# Tuning a nanobody against a polyhydroxyalkanoic acid system protein

The surface this nanobody covers has two characters. One side is a greasy helical patch of methionine, leucine, alanine and phenylalanine. The other is polar, with glutamine and arginine side chains beside a serine–glycine loop that offers its backbone for hydrogen bonds. The target is a polyhydroxyalkanoic acid system protein from Spongiibacteraceae.

Target sequence: MANIQITHDYTMPADELKAKIDELAAEMAGRYQLQCTWSADNCMKFQRSGASGEIRINDGHLALSLKLGMMLGAFKSTIEKDMKKFLIDTIR

Starting nanobody: QVQLQESGGGLVQAGGSLRLSCAASGRIPSDTLFGWFRKAPGKEREFVAAIIWDTGIAYYADSVKGRFAFSRDNAKNTVYLQMNSLKPEDTAVYYCVAEQMKYDSRGEPYDENYWGQGTQVTVSS

The two are predicted to dock like this:
């Protein structure tokens, strides 16, 4: 089992941040078929067979975690690179 | 619960081809991952390929890229692994696997894997 952990700092307002996180969720749903749902004001969960995780918001700080199963774990580096690129490109 | 039955294994000379089939019975949720793993004597079980049941998007281990093609036929509840340009190093028992997310009594998610019985592929030089 493989895990992805990413931290990312941001300065944008909370409403703008949540819109950008919704944009990330749409990308992940399209690319990796993850189901993404807000479980609290500060937490989005990701789920599918073979992958689960969350983004948690803490005052200027994002923490993204993703647990990968036997099959998707073989592609950890690609998934992590894609997520880091999105965060850098879209969330300031 | 899903049950998996592999077929199509056998003996083939190096450079040859085989097509493995894996027939699934029972309900298959759309987000199910199907995969092939292989186990050779004296080696650890290794990932070969995976496919998303709903979309048909497939992923391959580096050792088989360009030689193996994974596909599915939703109407027949079956996935296929076309193996071309076979090498003696491909000799192994090949297992079909389905991976599905389940929930325990507390609502916590976990992955459950369903394995076929395996089919022998032997590549002679």
């Amino acid at each position: 089992m493989a895990n992805i952990q990413i931290t990312h700092d941001y300065t944008m307002p909370a409403d703008e941040l949540k819109a950008k996180i919704d944009e990330l969720a749409a990308e992940m749903a399209g690319r990796y078929q993850l189901q993404c749902t807000w479980s609290a004001d500060n937490c989005m969960k990701f789920q599918r067979s073979g992958a689960s995780g969350e983004i948690r918001i803490n005052d200027g700080h994002l923490a993204l975690s993703l647990k990968l199963g036997m099959m998707l774990g073989a592609f950890k580096s690609t998934i992590e690179k894609d997520m880091k690129k999105f965060l850098i490109d879209t969330i300031r | 619960q899903v049950q998996l039955q592999e077929s199509g294994g056998g003996l083939v000379q190096a450079g040859g081809s085989l097509r493995l089939s894996c027939a699934a019975s029972g309900r298959i949720p759309s987000d199910t991952l199907f995969g092939w793993f292989r186990k050779a004597p004296g080696k650890e079980r290794e990932f070969v390929a995976a496919i998303i049941w709903d979309t048909g998007i497939a992923y391959y281990a580096d050792s088989v890229k360009g030689r193996f093609a994974f596909s599915r036929d939703n109407a027949k509840n079956t996935v296929y692994l076309q193996m071309n340009s076979l090498k003696p190093e491909d000799t192994a028992v090949y297992y079909c696997v389905a991976e599905q997310m389940k929930y325990d009594s507390r609502g916590e998610p976990y992955d459950e894997n369903y394995w076929g019985q395996g089919t022998q592929v032997t590549v002679s030089s």

At the start, the binder's framework residues F37, F47 and W115 lie against the helical patch around target M70, M71 and F75, while CDR1 and CDR3 reach the target's Q47–G50 stretch. Residues are numbered sequentially along each chain, not by an antibody scheme. Every structure and binding effect here comes from computation rather than experiment. Each step applies its swaps to the current lead, the best design so far, and is judged against it.

Step 1. P109→S + N113→Y makes predicted binding stronger. Both positions are in CDR3. Proline only grazes target Q47, whereas serine hydrogen-bonds to it, replacing a bond from binder Y103. Tyrosine keeps asparagine's contact with target M70 and adds a hydrogen bond to its backbone. Either swap could be responsible, and both enter the current lead.

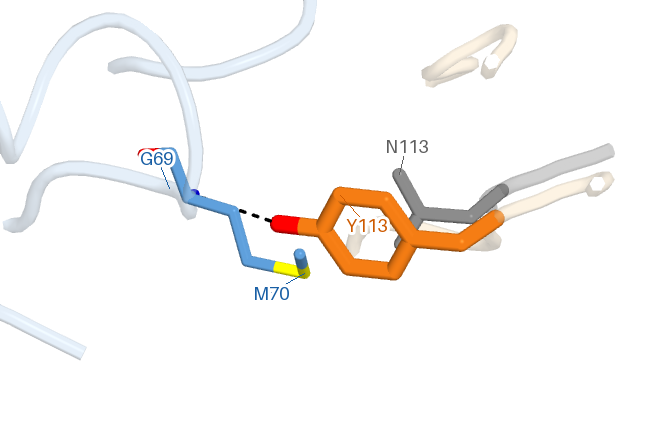
N113→Y beside target G69 and M70, with the old side chain in gray, the new one in orange and target residues in blue. The close-ups each come from a single predicted structure, whose polar contacts are dashed; the text counts only contacts that most of the models share.

Step 2. Q100→L leaves predicted affinity essentially unchanged. Glutamine and leucine alike only brush target S49, so this CDR3 side chain probably contributes little. Binder T55 gains a contact with target Q33, but the swap is not kept.

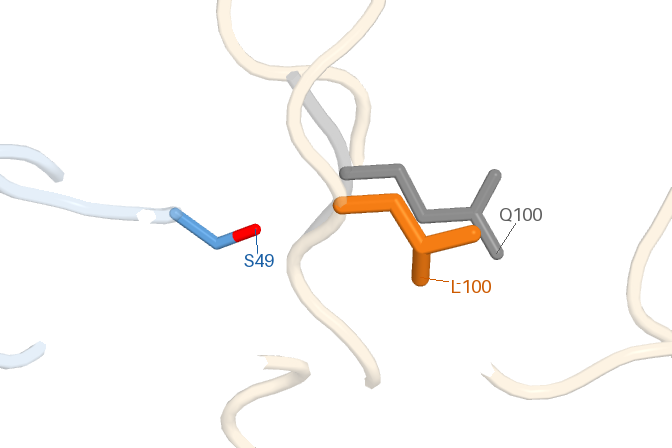
Q100→L next to target S49.

Step 3. F34→M + E99→V is predicted to bind worse. In CDR1, position 34 hardly reaches target M71 with either side chain. In CDR3, glutamate lies against target G50 and hydrogen-bonds to the M70 backbone, and valine trades these for contact with M71. That lost bond is a plausible cause, though the pairing prevents a firm assignment. Both swaps are dropped.

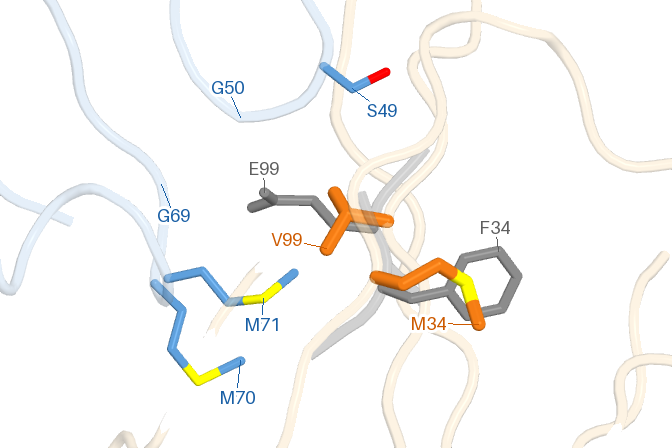
F34→M + E99→V with target S49, G50, G69, M70 and M71.

Step 4. For Y59→D + Y113→R, the predicted effect is negative. Aspartate in CDR2 still meets target F75, adds A74 and hydrogen-bonds to T78. Arginine stays against target M70 but lacks tyrosine's bond to its backbone. Contacts also shift elsewhere, with binder D31 losing its hydrogen bonds to target S49. The losses appear to outweigh the gains, and the current lead stands.

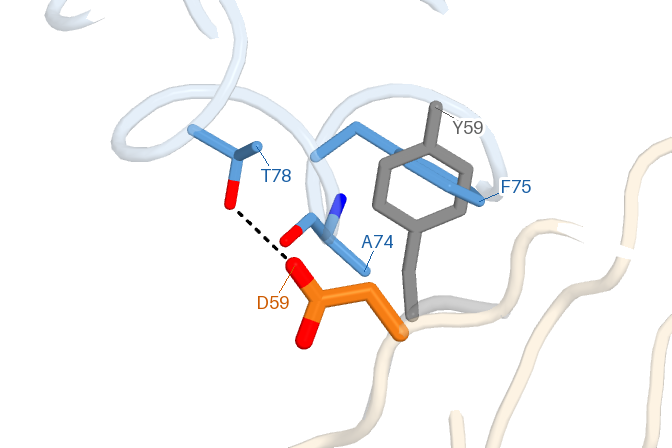
Y59→D near target A74, F75 and T78, with the old binder laid onto the new pose.

Step 5. M101→F lowers predicted affinity. This CDR3 methionine lies along target Q47, R48 and S49. Phenylalanine keeps Q47 and S49 but loses R48, and binder I57 parts from target Q33. A rigid ring may fit this polar stretch less comfortably than a flexible chain. Methionine stays.

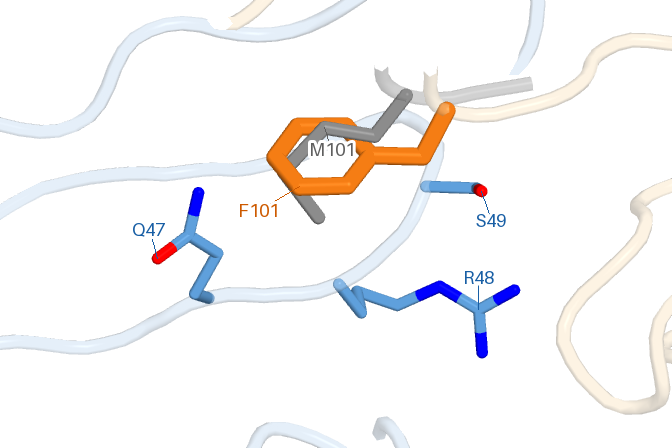
M101→F alongside target Q47, R48 and S49.

Step 6. L33→V + Y113→L is inferior by the score. In CDR1, leucine reaches target R48 and L72, while the shorter valine rests on M71 instead. Leucine at 113 still touches target M70 but has no hydroxyl to bond with its backbone. Either loss could matter, and neither swap is retained.

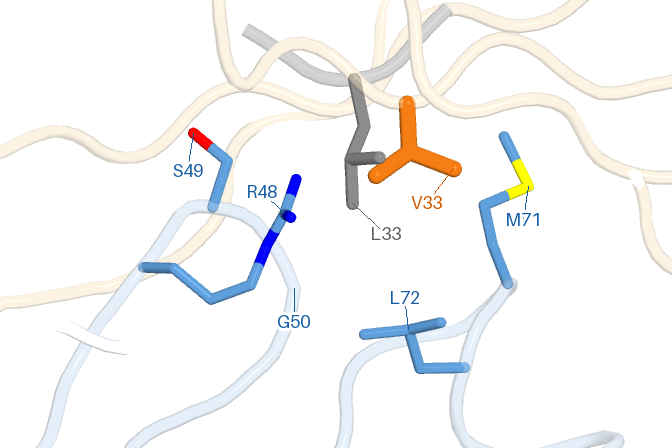
L33→V among target R48, S49, G50, M71 and L72.

Step 7. With T32→S + M101→A, the predicted effect is neutral. CDR1 position 32 remains at the fringe of target R48 and S49. Alanine gives up contact with target Q47 and R48, yet still touches S49 and bonds to it through its own backbone. Methionine's length thus seems dispensable, suggesting that the trouble in step 5 is the ring more than the lost R48 contact. The current lead is unchanged.

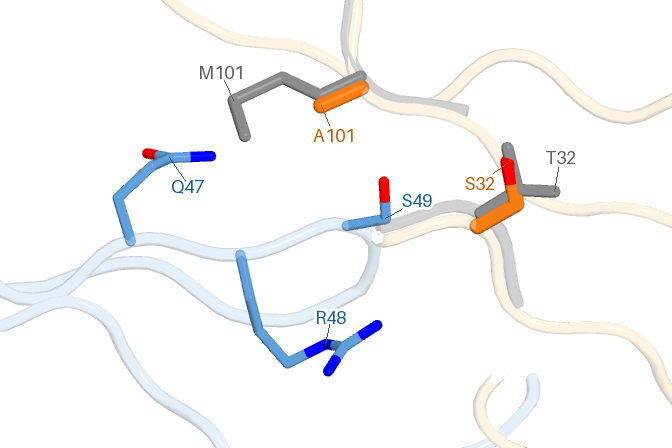
T32→S + M101→A with target Q47, R48 and S49.

Step 8. L33→W is predicted to bind better. Where leucine touches target R48 and L72, tryptophan spans R48, S49, M71 and L72 and hydrogen-bonds to the S49 backbone. Its broad ring and NH donor seem well suited to the boundary between greasy and polar surfaces. The gain comes even though binder D31 and M101 each give up a bond to S49. W33 joins the current lead.

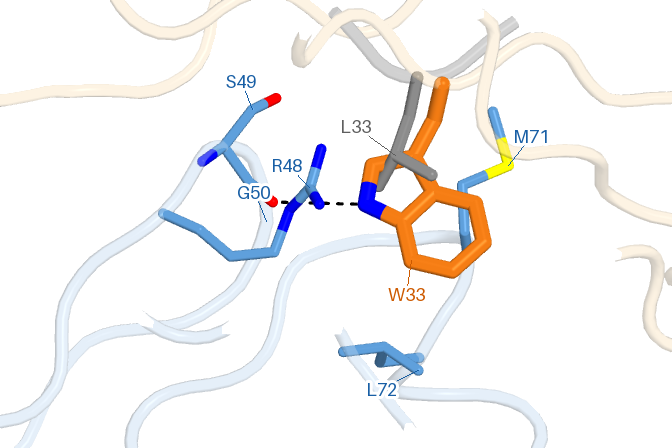
L33→W among target R48, S49, G50, M71 and L72.

Step 9. M101→R comes out about level by the score. Methionine touches target Q47 and S49, while arginine keeps S49 and hydrogen-bonds to the backbone of target R48 and A51. Such bonds may only repay the cost of taking a charged group away from water. The swap is left behind.

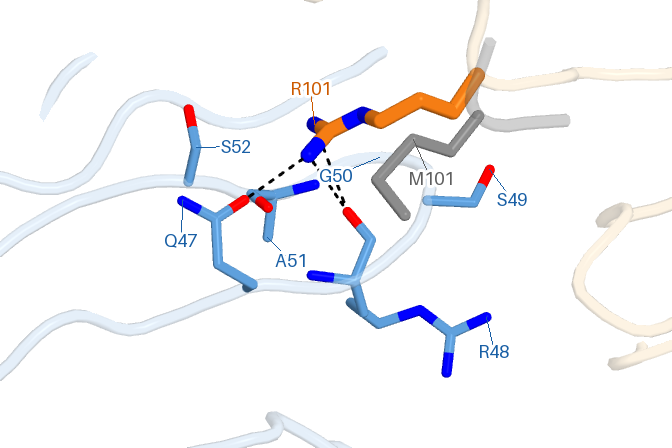
M101→R beside the target stretch from Q47 to S52.

Step 10. After G35→Y, predicted binding is far weaker. This CDR1 glycine just touches target M71. The variant cannot be placed reliably on the target, so there are no new contacts to interpret. A likely explanation is that a large ring has no room here. Glycine remains.

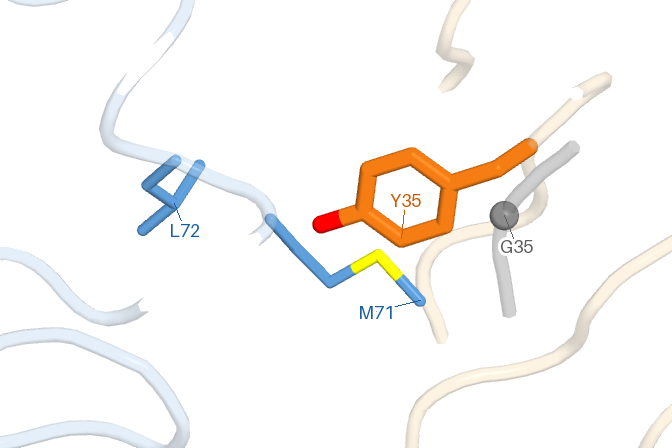
G35→Y near target M71 and L72.

Step 11. W33→L + S109→P has a negative predicted effect. Both swaps restore starting residues. Leucine touches target R48, M71 and L72 but loses tryptophan's contact and hydrogen bond with S49, and proline forfeits serine's bond to target Q47. This agrees with step 8 without revealing how much serine contributes alone. W33 and S109 stay.

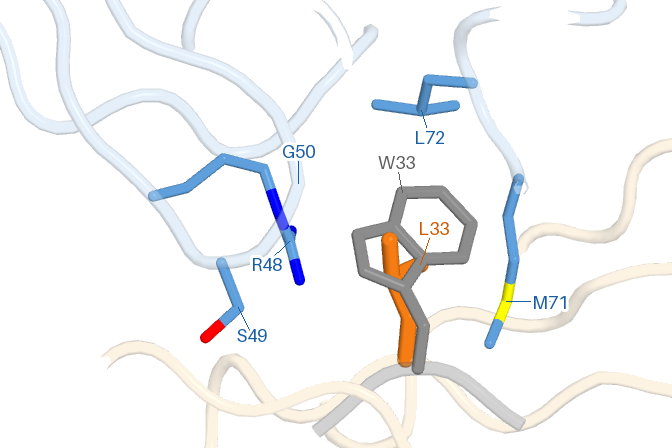
W33→L among target R48, S49, G50, M71 and L72.

Step 12. Y59→F + S109→E is predicted to bind about equally well. Phenylalanine keeps the ring against target F75 but loses tyrosine's bond to the R31 backbone, while glutamate bonds to target Q47 as serine does. Unless opposing effects cancel, the hydroxyl at 59 seems optional and position 109 accepts different polar groups. Neither swap is adopted.

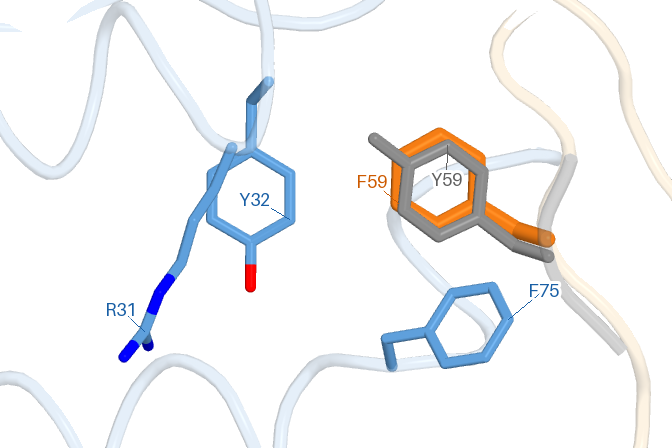
Y59→F with target R31, Y32 and F75.

Step 13. I52→Y raises predicted affinity. In CDR2, isoleucine rests on target Q33. Tyrosine keeps that contact and extends to target R48, lying against it and forming a hydrogen bond. Nearby, binder W33 exchanges R48 for Q33, and binder T55 gains a bond to Q33. A longer side chain with a polar tip appears to suit this polar edge, and Y52 enters the current lead.

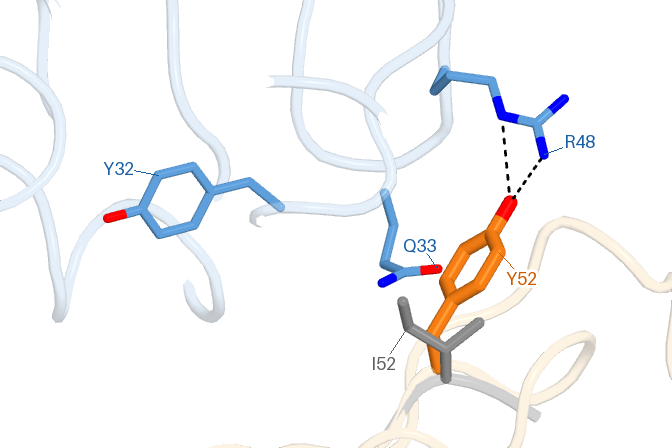
I52→Y with target Y32, Q33 and R48.

Step 14. G35→K is far inferior by the score and is discarded. As with tyrosine, no trustworthy arrangement of the complex emerges. Since an aromatic ring and a flexible, charged chain fare alike, the shared problem is probably bulk near target M71, or disruption of the nanobody's own fold.

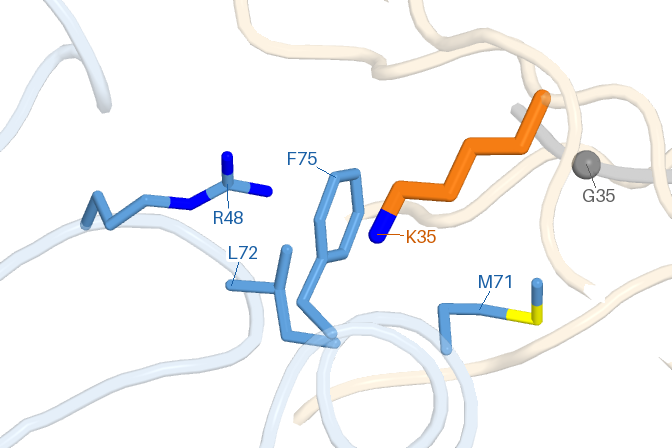
G35→K near target R48, M71, L72 and F75.

Step 15. D111→L weakens predicted binding. The CDR3 aspartate hydrogen-bonds to the backbone of target G50, whereas leucine merely skims S49, G50 and G69. Exposed backbone seems to need a polar partner, which a hydrocarbon side chain cannot be. Aspartate is retained.

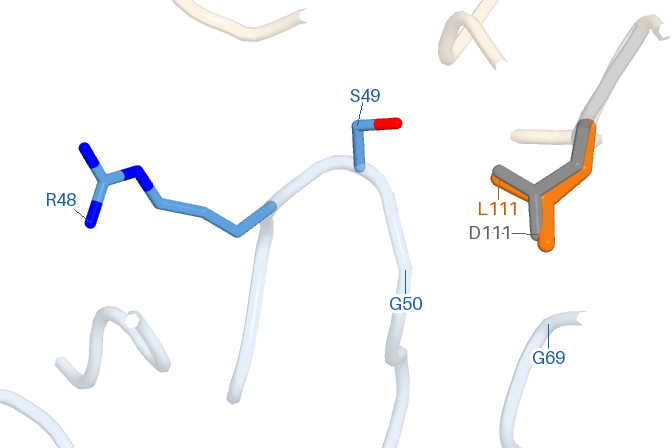
D111→L beside target R48, S49, G50 and G69.

Step 16. With E99→F, predicted affinity is much lower. Glutamate links both sides of the site, bonding to target S49 through its backbone and to the M70 backbone through its side chain while touching M71. The variant yields no dependable model of the complex. Phenylalanine presumably removes the M70 bond and crowds the interface as well, so it is rejected.

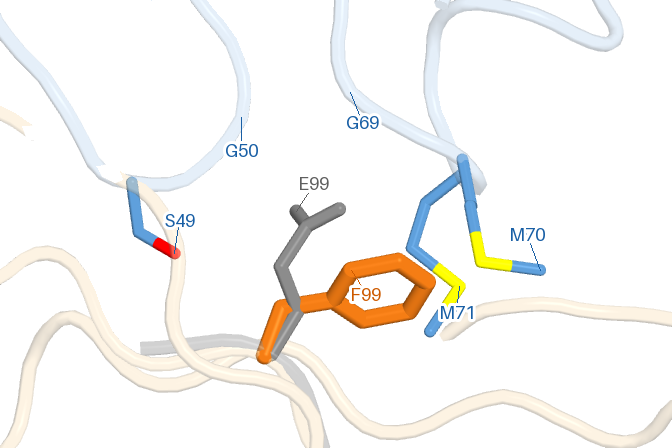
E99→F with target S49, G50, G69, M70 and M71, the variant laid onto the earlier design's pose.

The best design overall comes from step 13 and carries L33→W + I52→Y + P109→S + N113→Y. It is predicted to bind far better than the starting nanobody, and its interface is modelled with confidence.

Final nanobody: QVQLQESGGGLVQAGGSLRLSCAASGRIPSDTWFGWFRKAPGKEREFVAAIYWDTGIAYYADSVKGRFAFSRDNAKNTVYLQMNSLKPEDTAVYYCVAEQMKYDSRGESYDEYYWGQGTQVTVSS

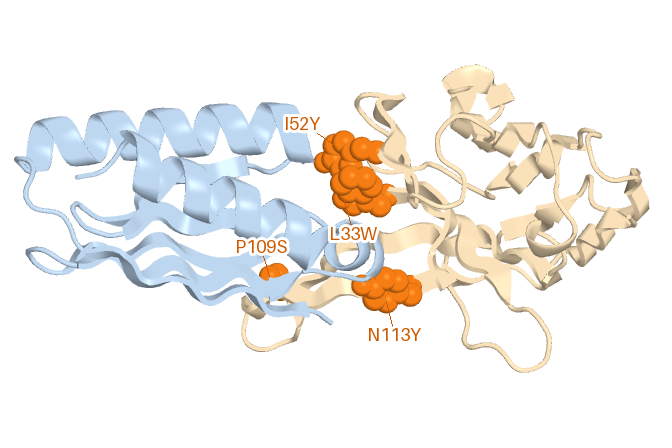
The whole final complex, with the target in pale blue, the binder in pale orange and side chains that differ from the start as orange spheres.

The predictions favor a binder that covers the target's M70, M71 and F75 with hydrophobic side chains and offers hydrogen bonds around them. Binder F37, F47, A50, V97 and W115 supply that cover in the model, though none is varied here. The clearest gains come from aromatic residues that also hydrogen-bond: tryptophan at 33, between the target's loop and helix, and tyrosine at 52, against target Q33 and R48. Tyrosine at 113, a ring at 59 and a polar group at 109 also look favorable, but that evidence comes only from paired swaps.

The predictions also favor keeping binder E99 and D111 as polar partners for the target backbone at M70 and G50, and keeping glycine at 35. Positions 32, 100 and 101 appear more forgiving. The swaps to avoid are bulky residues at 35, hydrophobic replacements at 99 or 111, a smaller side chain at 33, and phenylalanine at 101.